The binder covers a patch of the target where several strands and their neighbouring loops present acidic, aromatic and aliphatic side chains. The target is the [ribosomal protein bS18]-alanine N-acetyltransferase of Fusobacterium, and the binder is a 92-residue minibinder that meets it through its own third and fourth helices.

Target sequence: MGIVYDIDVKILEELEKKCFPNSAYTINQLEEIISDKEKYQILAVSDKNIIKGYIILFDNSESLEIMKIGTLVEYRRQGIGKILIDEISKMKRNIFLEVRESNSAREFYKSCGFEEVGKRKNYYPDTKEAAIIMVKNF

Starting binder sequence: MLEFLREILYDKKARKASEETVEKAKRFVDEIVEELKKKYAGDEVKVFQLSRARRVFTYYLFKRRDNPEGESVALWFQQEARFAYDALVEFA

Structure prediction before any mutation:
């Protein structure tokens, strides 16, 4: 099991659709992300040529932002998300993310060393729930 | 610059926009965010929120550029971009 950095755009599109069926980036958006290596990095966990999970990072010049982190449902609870977070933590850059107030992933991020540092009330138009801002400091 | 961005966001049809319009809007978003980052220098949470607002708004602009002729951008993306715009207005 190892980390790979270059994923074919079609593979990434399928991962997006499987992990985020309601909010997947389009193929055109993914092509723009893959082409801008100064601003974006894409990492995946591969085992025997099977991609189990991935992360899309954005560099805003001051810190890193997790745009997407996904684990295929058949490989969940195998520590794939932690492997990805541990790998990007080696960059020793502050890492930010934003997550719905109701999203159970908040506890996962806390277990990886993230802390909640902000809240935007009534942020999501569909539910009016807050967006929680989390950071892992270095 | 905010009024121009508002007109683009509240386009009821949300159909394909010209490359020229998108590039102008992107320049305005970039200028506004850079100015606000100076205003809030040292507030790393607000700087993150401004950077995210820029990214969300820019993705909406690119969806408007790349949208097929005659088709509307999905409402979800429009609403996210409006919330990004609201953050720019709030921090201004």
């Amino acid at each position: 099991m190892g980390i790979v950095y270059d994923i074919d755009v079609k593979i990434l599109e399928e991962l997006e659709k499987k992990c985020f069926p309601n909010s997947a980036y389009t193929i055109n958006q993914l092509e723009e992300i893959i082409s801008d290596k100064e601003k974006y990095q894409i990492l995946a966990v591969s085992d025997k040529n099977i991609i189990k999970g991935y992360i899309i990072l954005f560099d805003n010049s001051e810190s890193l932002e997790i745009m997407k982190i996904g684990t295929l449902v058949e490989y969940r609870r195998q520590g794939i998300g932690k492997i990805l977070i541990d790998e990007i933590s080696k960059m020793k850059r502050n890492i930010f993310l934003e997550v719905r107030e109701s999203n159970s992933a908040r506890e996962f991020y806390k277990s990886c060393g993230f802390e909640e540092v902000g809240k935007r009330k009534n942020y999501y138009p569909d539910t009016k729930e807050a967006a929680i801002i989390m950071v892992k400091n270095f | 610059m905010l009024e121009f961005l508002r007109e683009i966001l509240y386009d009821k049809k949300a159909r394909k926009a010209s490359e020229e319009t998108v590039e102008k809007a992107k320049r305005f978003v970039d200028e506004i965010v850079e100015e606000l980052k100076k205003k809030y220098a040292g507030d790393e949470v607000k700087v993150f929120q401004l950077s995210r607002a820029r990214r969300v708004f820019t993705y909406y602009l690119f969806k408007r550029r790349d949208n097929p002729e005659g088709e509307s951008v999905a409402l979800w993306f429009q609403q996210e971009a409006r919330f990004a715009y609201d953050a720019l207005v709030e921090f201004a």

Nothing here is measured in a laboratory: the structures are predicted, and each effect is judged by computation. Every step makes substitutions in the working design, the best binder so far, and is compared with it.

## Step 1: positions 48 and 87

What happens with p.Phe48Ile and p.Ala87Ser? The pair is predicted to destabilize the complex. In helix 3, the binder's Phe48 lies against target Glu65, Phe96, Leu97, Glu98 and Ile133, whereas isoleucine reaches only Phe96 and Ile133. In helix 4, Ser87 gains a hydrogen bond to target Arg120, and the binder shifts. The lost packing probably outweighs the new bond.

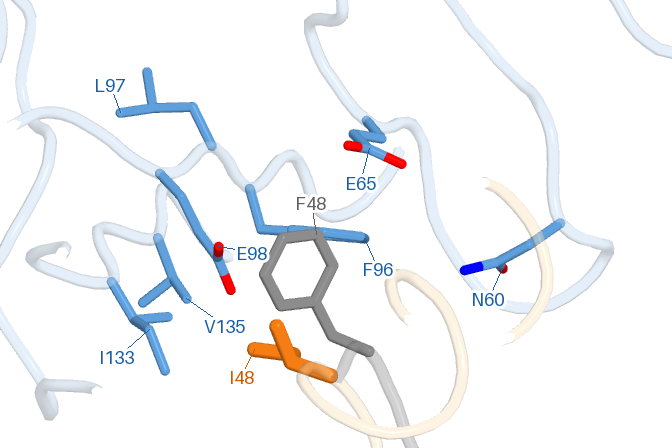
The site of p.Phe48Ile, with the old side chain gray, the new one orange, and target residues including Glu65, Phe96 and Ile133 blue. Here and below, any dashes link polar atoms that lie close in one sampled model; some don't hold up in repeat predictions, and the text doesn't count them.

## Step 2: position 90

Does shortening an acid in helix 4, with p.Glu90Asp, matter? It is predicted to be neutral, and the working design stays. The binder's Glu90 forms a salt bridge with target Arg120, while aspartate makes no lasting contact, so that bridge appears dispensable.

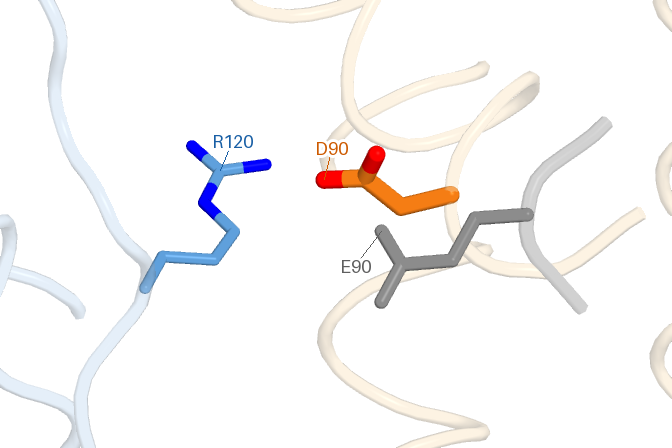
A close view of p.Glu90Asp with target Arg120.

## Step 3: positions 48 and 90

What if p.Phe48Ala accompanies p.Glu90Asp? This variant is a far poorer predicted binder, and it cannot be placed reliably on the target. Since p.Glu90Asp alone is neutral, the likely cause is alanine, whose methyl group cannot cover the surface that the binder's phenyl ring does.

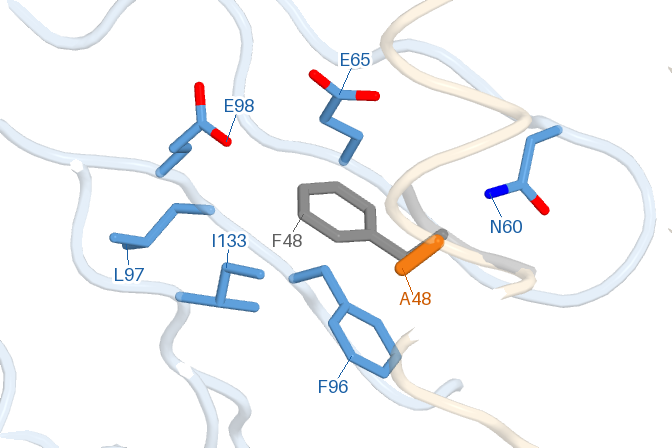
The p.Phe48Ala variant laid onto the working design's pose, near target Glu65, Phe96 and Ile133.

## Step 4: positions 51, 55 and 79

How do p.Ser51His, p.Arg55Ile and p.Gln79Glu fare together? They underperform in silico, with no dependable pose to inspect. In the working design, Ser51 touches target Asn60, Gln79 touches target Pro125, and Arg55 rests on target Phe58 and Met67 while pairing with Glu65. Isoleucine cannot form that salt bridge, a plausible cause that this step does not isolate.

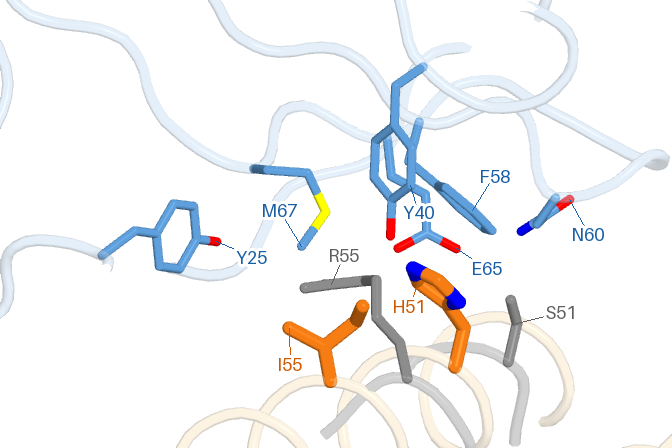
The sites of p.Arg55Ile and p.Ser51His, with target Phe58, Asn60, Glu65 and Met67.

## Step 5: position 63

What does p.Lys63Leu do in helix 3? It is predicted to stabilize the complex and enters the working design. The lysine only grazes target Thr26 and Gln29, whereas leucine settles against Gln29, perhaps because a compact nonpolar group fits better there than a flexible charged one. The binder shifts, so that its Arg52 packs against target Glu65 and its Phe83 trades contact with target Tyr123 for a backbone hydrogen bond to Arg120.

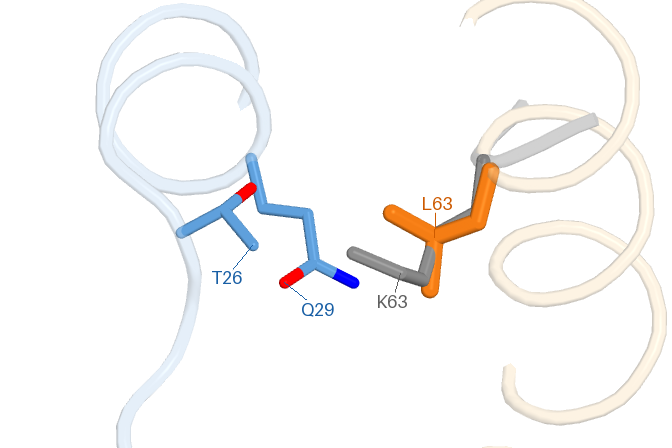
The substitution p.Lys63Leu beside target Thr26 and Gln29.

## Step 6: position 48

How does a polar side chain, introduced by p.Phe48Asn, compare with the ring? It is predicted to be deleterious. The binder's Asn48 hydrogen-bonds to target Asn60 and Ser63 and still touches Phe96, but gives up Glu65, Leu97 and Ile133. Polar groups must shed water to form such bonds, which may be why they fail to repay the ring's broad packing.

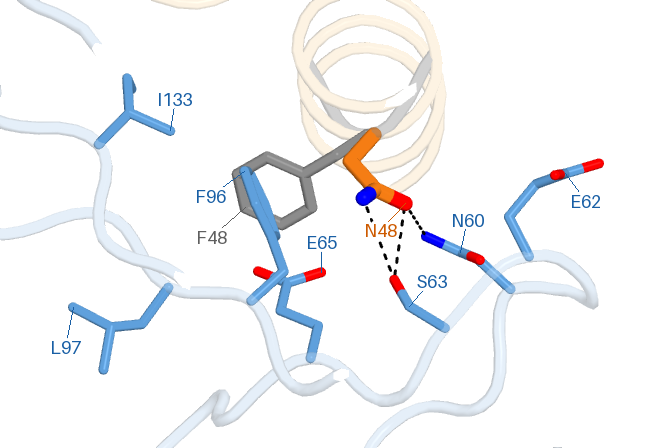
The site of p.Phe48Asn among target Asn60, Ser63, Phe96 and Ile133.

## Step 7: positions 44 and 86

What follows when p.Glu44Arg and p.Asp86Ala replace two acids? The result is a poorer predicted binder. The binder's Glu44 hydrogen-bonds to target Asn94 and leans on Phe96, both of which arginine merely brushes. Alanine loses the contact that the binder's Asp86 makes with target Tyr124. Either loss could be responsible.

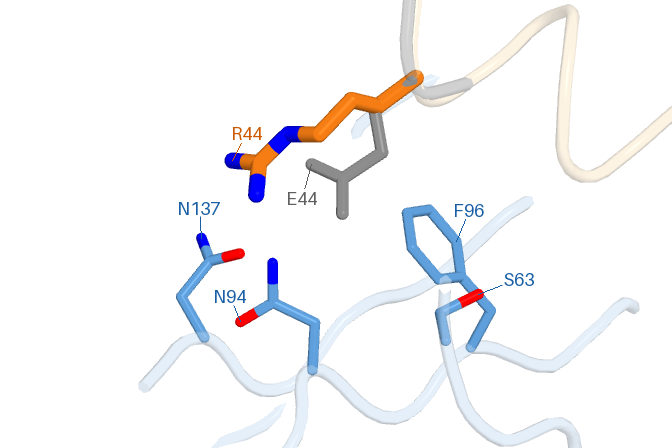
A close view of p.Glu44Arg with target Asn94, Phe96 and Asn137.

## Step 8: positions 51 and 62

What comes of pairing p.Ser51His with p.Phe62Asn in helix 3? The variant outperforms the working design in silico by a wide margin and replaces it. The binder's His51 keeps serine's contact with target Asn60 and, being longer, also hydrogen-bonds to target Glu62. Binder position 62 hardly meets target Glu32 with either side chain, while the binder's Phe83 gains packing against target Tyr123, Tyr124 and Pro125. The histidine's bond is a tempting explanation, but neither substitution is tested alone.

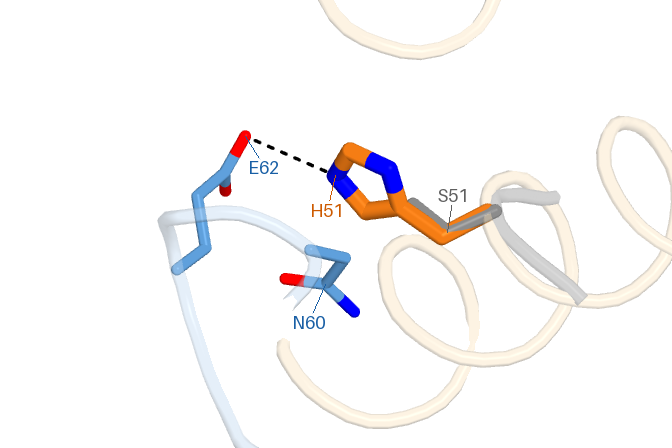
The substitution p.Ser51His beside target Asn60 and Glu62.

## Step 9: positions 44, 52 and 83

Where do p.Glu44Asp, p.Arg52Gln and p.Phe83Tyr lead? They are predicted to destabilize the complex severely. The binder's Arg52 forms salt bridges with target Glu65 and Glu98, where glutamine offers only hydrogen bonds. Its Tyr83 bonds to target Glu98 but leaves Tyr124 and Pro125, and its position 44 has little contact either way. Losing the positive charge between two acids is the likeliest cost.

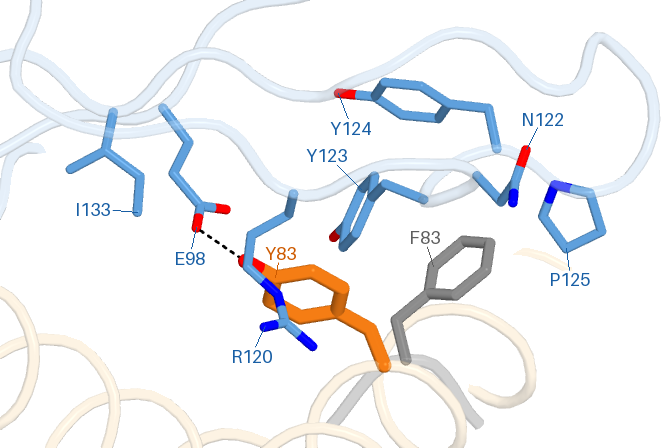
The site of p.Phe83Tyr, with target Glu98, Arg120, Tyr123 and Pro125.

## Step 10: positions 45, 52 and 80

How does the complex respond to p.Val45Glu, p.Arg52Val and p.Glu80Asp? The set is predicted to be strongly deleterious, and the binder sits differently. Its Val52 cannot pair with target Glu65 and Glu98, and its residue 45 leaves the nonpolar target Val117 and Ile133 to hydrogen-bond with Gln29. Its Asp80 finds a salt bridge with target Lys39, though these new contacts probably just reflect the displacement.

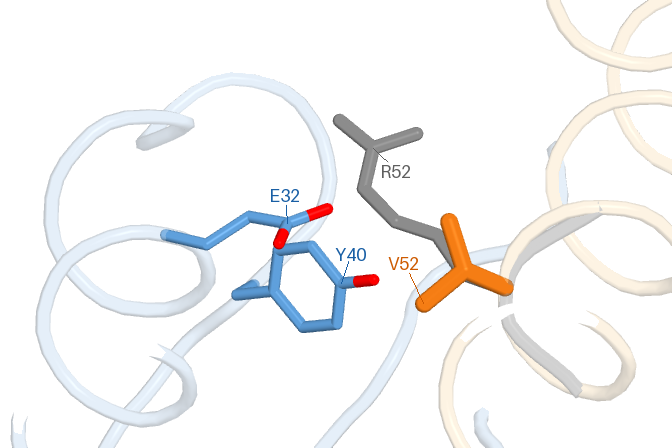
The site of p.Arg52Val, with the old binder laid onto the new pose near target Glu32 and Tyr40.

## Step 11: positions 48, 52 and 59

What about p.Phe48Met, p.Arg52His and p.Tyr59Leu, all along helix 3? They make a poorer predicted binder, in a shifted pose. The binder's Met48 touches target Phe96 and Val135 but misses the ring's other partners, and its His52 replaces the salt bridges to target Glu65 and Glu98 with hydrogen bonds. Its Leu59 keeps target Tyr25 but loses Met67 and a bond to Tyr40. These effects cannot be separated here.

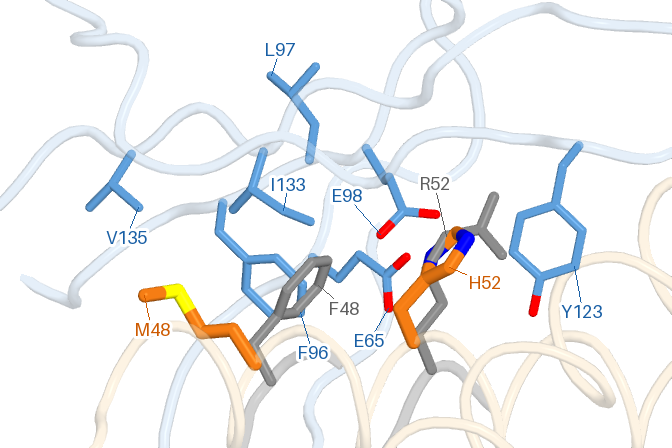
The substitutions p.Phe48Met and p.Arg52His near target Glu65, Phe96, Glu98 and Val135.

## Step 12: positions 48, 55 and 86

What should we expect from p.Phe48Leu, p.Arg55Val and p.Asp86His? The variant underperforms badly in silico, and no trustworthy arrangement emerges. The binder's Asp86 only skims target Arg120 beforehand, so suspicion falls on removing both its Phe48 ring and its Arg55 salt bridge to target Glu65.

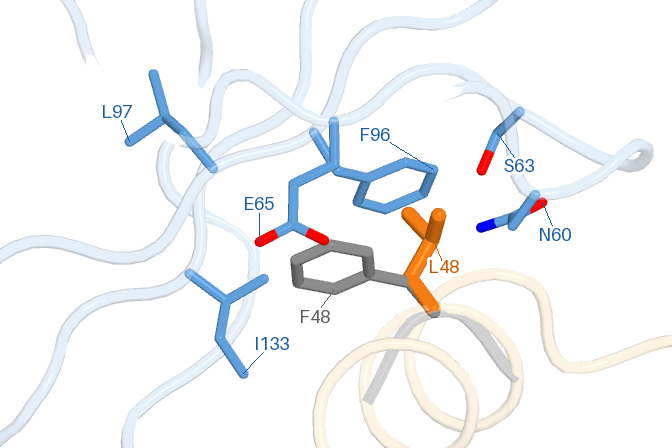
The p.Phe48Leu variant laid onto the working design's pose, near target Glu65, Phe96, Leu97 and Ile133.

## Step 13: position 83

What is the effect of exchanging a ring in helix 4 for an amide, with p.Phe83Asn? The prediction is essentially unchanged, and the working design keeps Phe83. That ring lies against target Tyr123, Tyr124 and Pro125. Asparagine still touches Tyr123 and hydrogen-bonds to its backbone, so this target loop seems to accept polar contact in place of some packing.

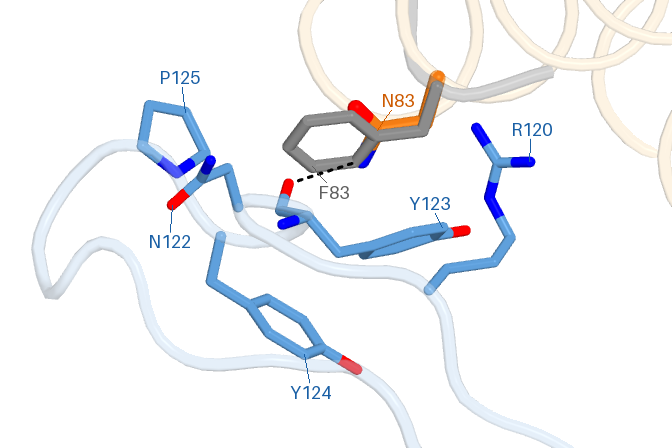
A close view of p.Phe83Asn with target Arg120, Tyr123, Tyr124 and Pro125.

## Step 14: positions 44 and 76

Which way do p.Glu44Asn and p.Trp76Thr move the prediction? They are predicted to be deleterious. In helix 4, the binder's Trp76 spans target Ser23 and Tyr25, whereas the small threonine scarcely reaches target Asn22. Binder position 44 is peripheral before and after, so the missing indole ring is the more probable cause.

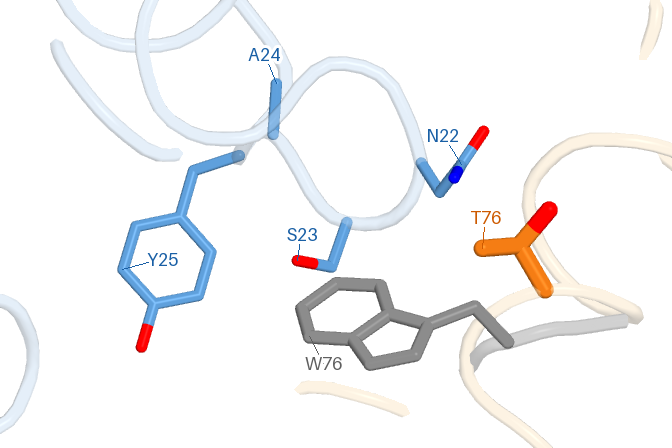
The site of p.Trp76Thr beside target Asn22, Ser23, Ala24 and Tyr25.

## Step 15: positions 9, 59 and 77

What happens when p.Leu9Ala, p.Tyr59Ser and p.Phe77Asn shrink three side chains? The combination is predicted to be beneficial and is carried forward. The binder's Ser59 gives up tyrosine's contacts with target Tyr25, Tyr40 and Met67 for a hydrogen bond to Gln29. Its Asn77 loses packing against target Tyr25, Thr26 and Gln29, and its position 9, in helix 1, makes no sustained contact.

Meanwhile, target Glu32 gains a hydrogen bond from the binder's Asn62 and a salt bridge from the binder's Arg65. Less bulk may let these polar partners meet, although no single substitution can be credited.

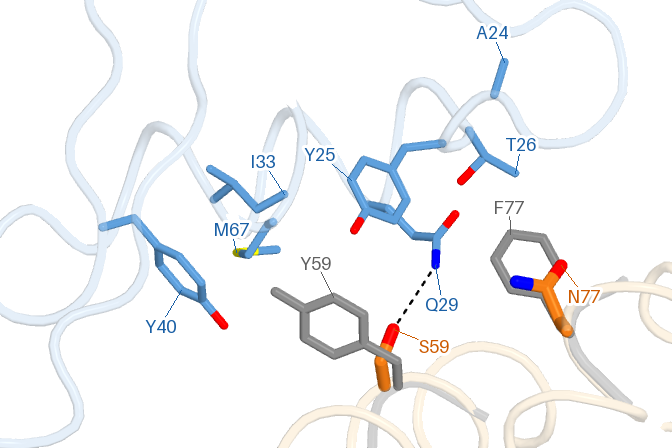
The substitutions p.Tyr59Ser and p.Phe77Asn with target Tyr25, Gln29, Tyr40 and Met67.

## Step 16: positions 47, 51 and 52

How do p.Val47Asn, p.His51Asn and p.Arg52Tyr compare? They give a much poorer predicted binder. The hydrogen bond to target Glu62 passes from binder position 51 to Asn47. The binder's Tyr52 still lies against target Glu65 and Glu98 and bonds to the latter, but forms no salt bridge, which suggests that filling this space without a charge is insufficient.

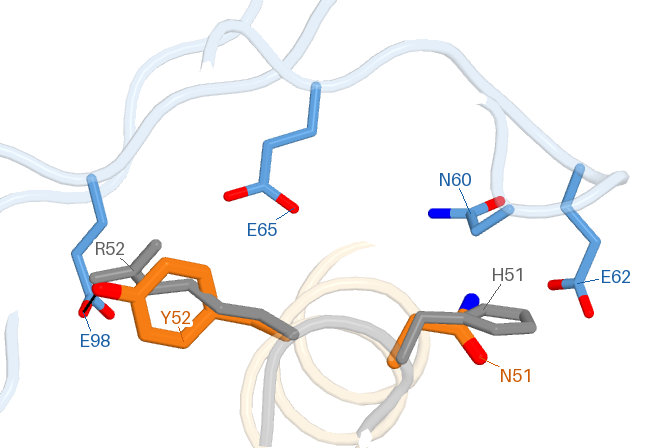
The sites of p.Arg52Tyr and p.His51Asn, with target Asn60, Glu62, Glu65 and Glu98.

## Step 17: positions 13, 80 and 83

Do p.Lys13Glu, p.Glu80Asp and p.Phe83Asn alter the picture? Together they are predicted to be neutral, and they are not retained. Binder residue 13, in a loop, has no lasting target contact, and the binder's Asp80 only brushes target Tyr123. Its Asn83 loses packing against target Arg120 and Ala131 but again bonds to the Tyr123 backbone, apparently an even exchange.

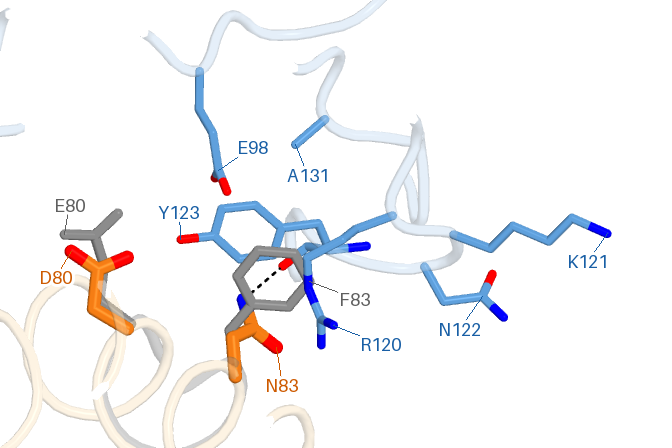
The substitutions p.Phe83Asn and p.Glu80Asp near target Arg120, Tyr123 and Ala131.

## Step 18: positions 10, 76 and 87

What results from p.Tyr10Leu, p.Trp76Glu and p.Ala87Glu? They are predicted to destabilize the complex. The binder's Glu76 keeps target Ser23 but loses Tyr25. Its Glu87 forms a salt bridge with target Arg120 while its Glu90 loses one, and its position 10 stays off the interface. With one bridge simply replacing another, the lost tryptophan is again a reasonable suspect.

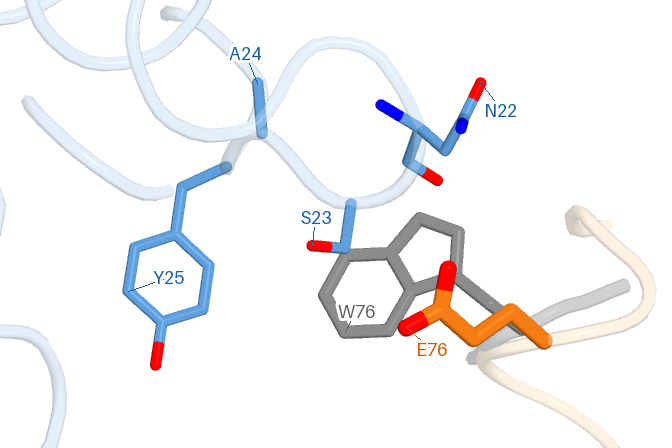
A close view of p.Trp76Glu with target Ser23 and Tyr25.

## The best design and what the target wants

The best design overall is the working design from step 15, a far better predicted binder than the start, with a confidently modelled interface. It carries p.Leu9Ala, p.Ser51His, p.Tyr59Ser, p.Phe62Asn, p.Lys63Leu and p.Phe77Asn.

Final binder sequence: MLEFLREIAYDKKARKASEETVEKAKRFVDEIVEELKKKYAGDEVKVFQLHRARRVFTSYLNLRRDNPEGESVALWNQQEARFAYDALVEFA

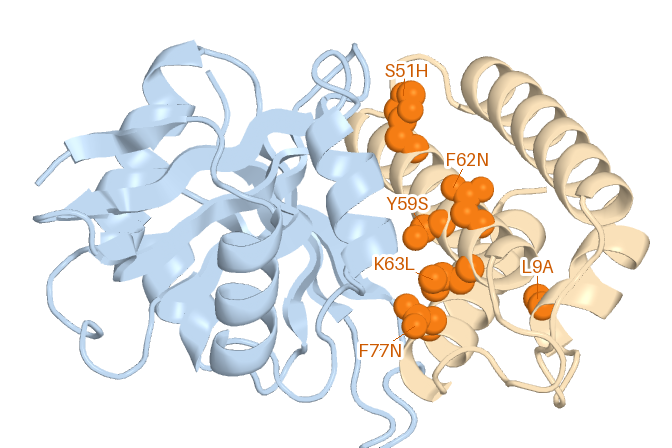
The whole final complex, with the target pale blue, the binder pale orange, and side chains that differ from the start as orange spheres.

The predictions favor a binder whose helix 3 presents an aromatic ring and two positive charges to the target's strands. The binder's Phe48 covers target Phe96, Leu97 and Ile133, its Arg52 pairs with target Glu65 and Glu98, and its Arg55 also engages Glu65. Every variant replacing one of these three underperforms in silico, although the arginines are only ever changed alongside other residues.

Around this core, the predictions favor leucine at binder position 63 against target Gln29 and, on the evidence of combined substitutions, tryptophan at 76 over target Ser23 and Tyr25. They likewise favor histidine at 51 near target Glu62, and small polar side chains at 59, 62 and 77, facing target Gln29 and Glu32. Binder position 83 accepts phenylalanine or asparagine, and 90 accepts either acid. What the predictions discourage is removing the rings at 48 and 76 or the charges at 52 and 55, even when the replacement offers hydrogen bonds in return.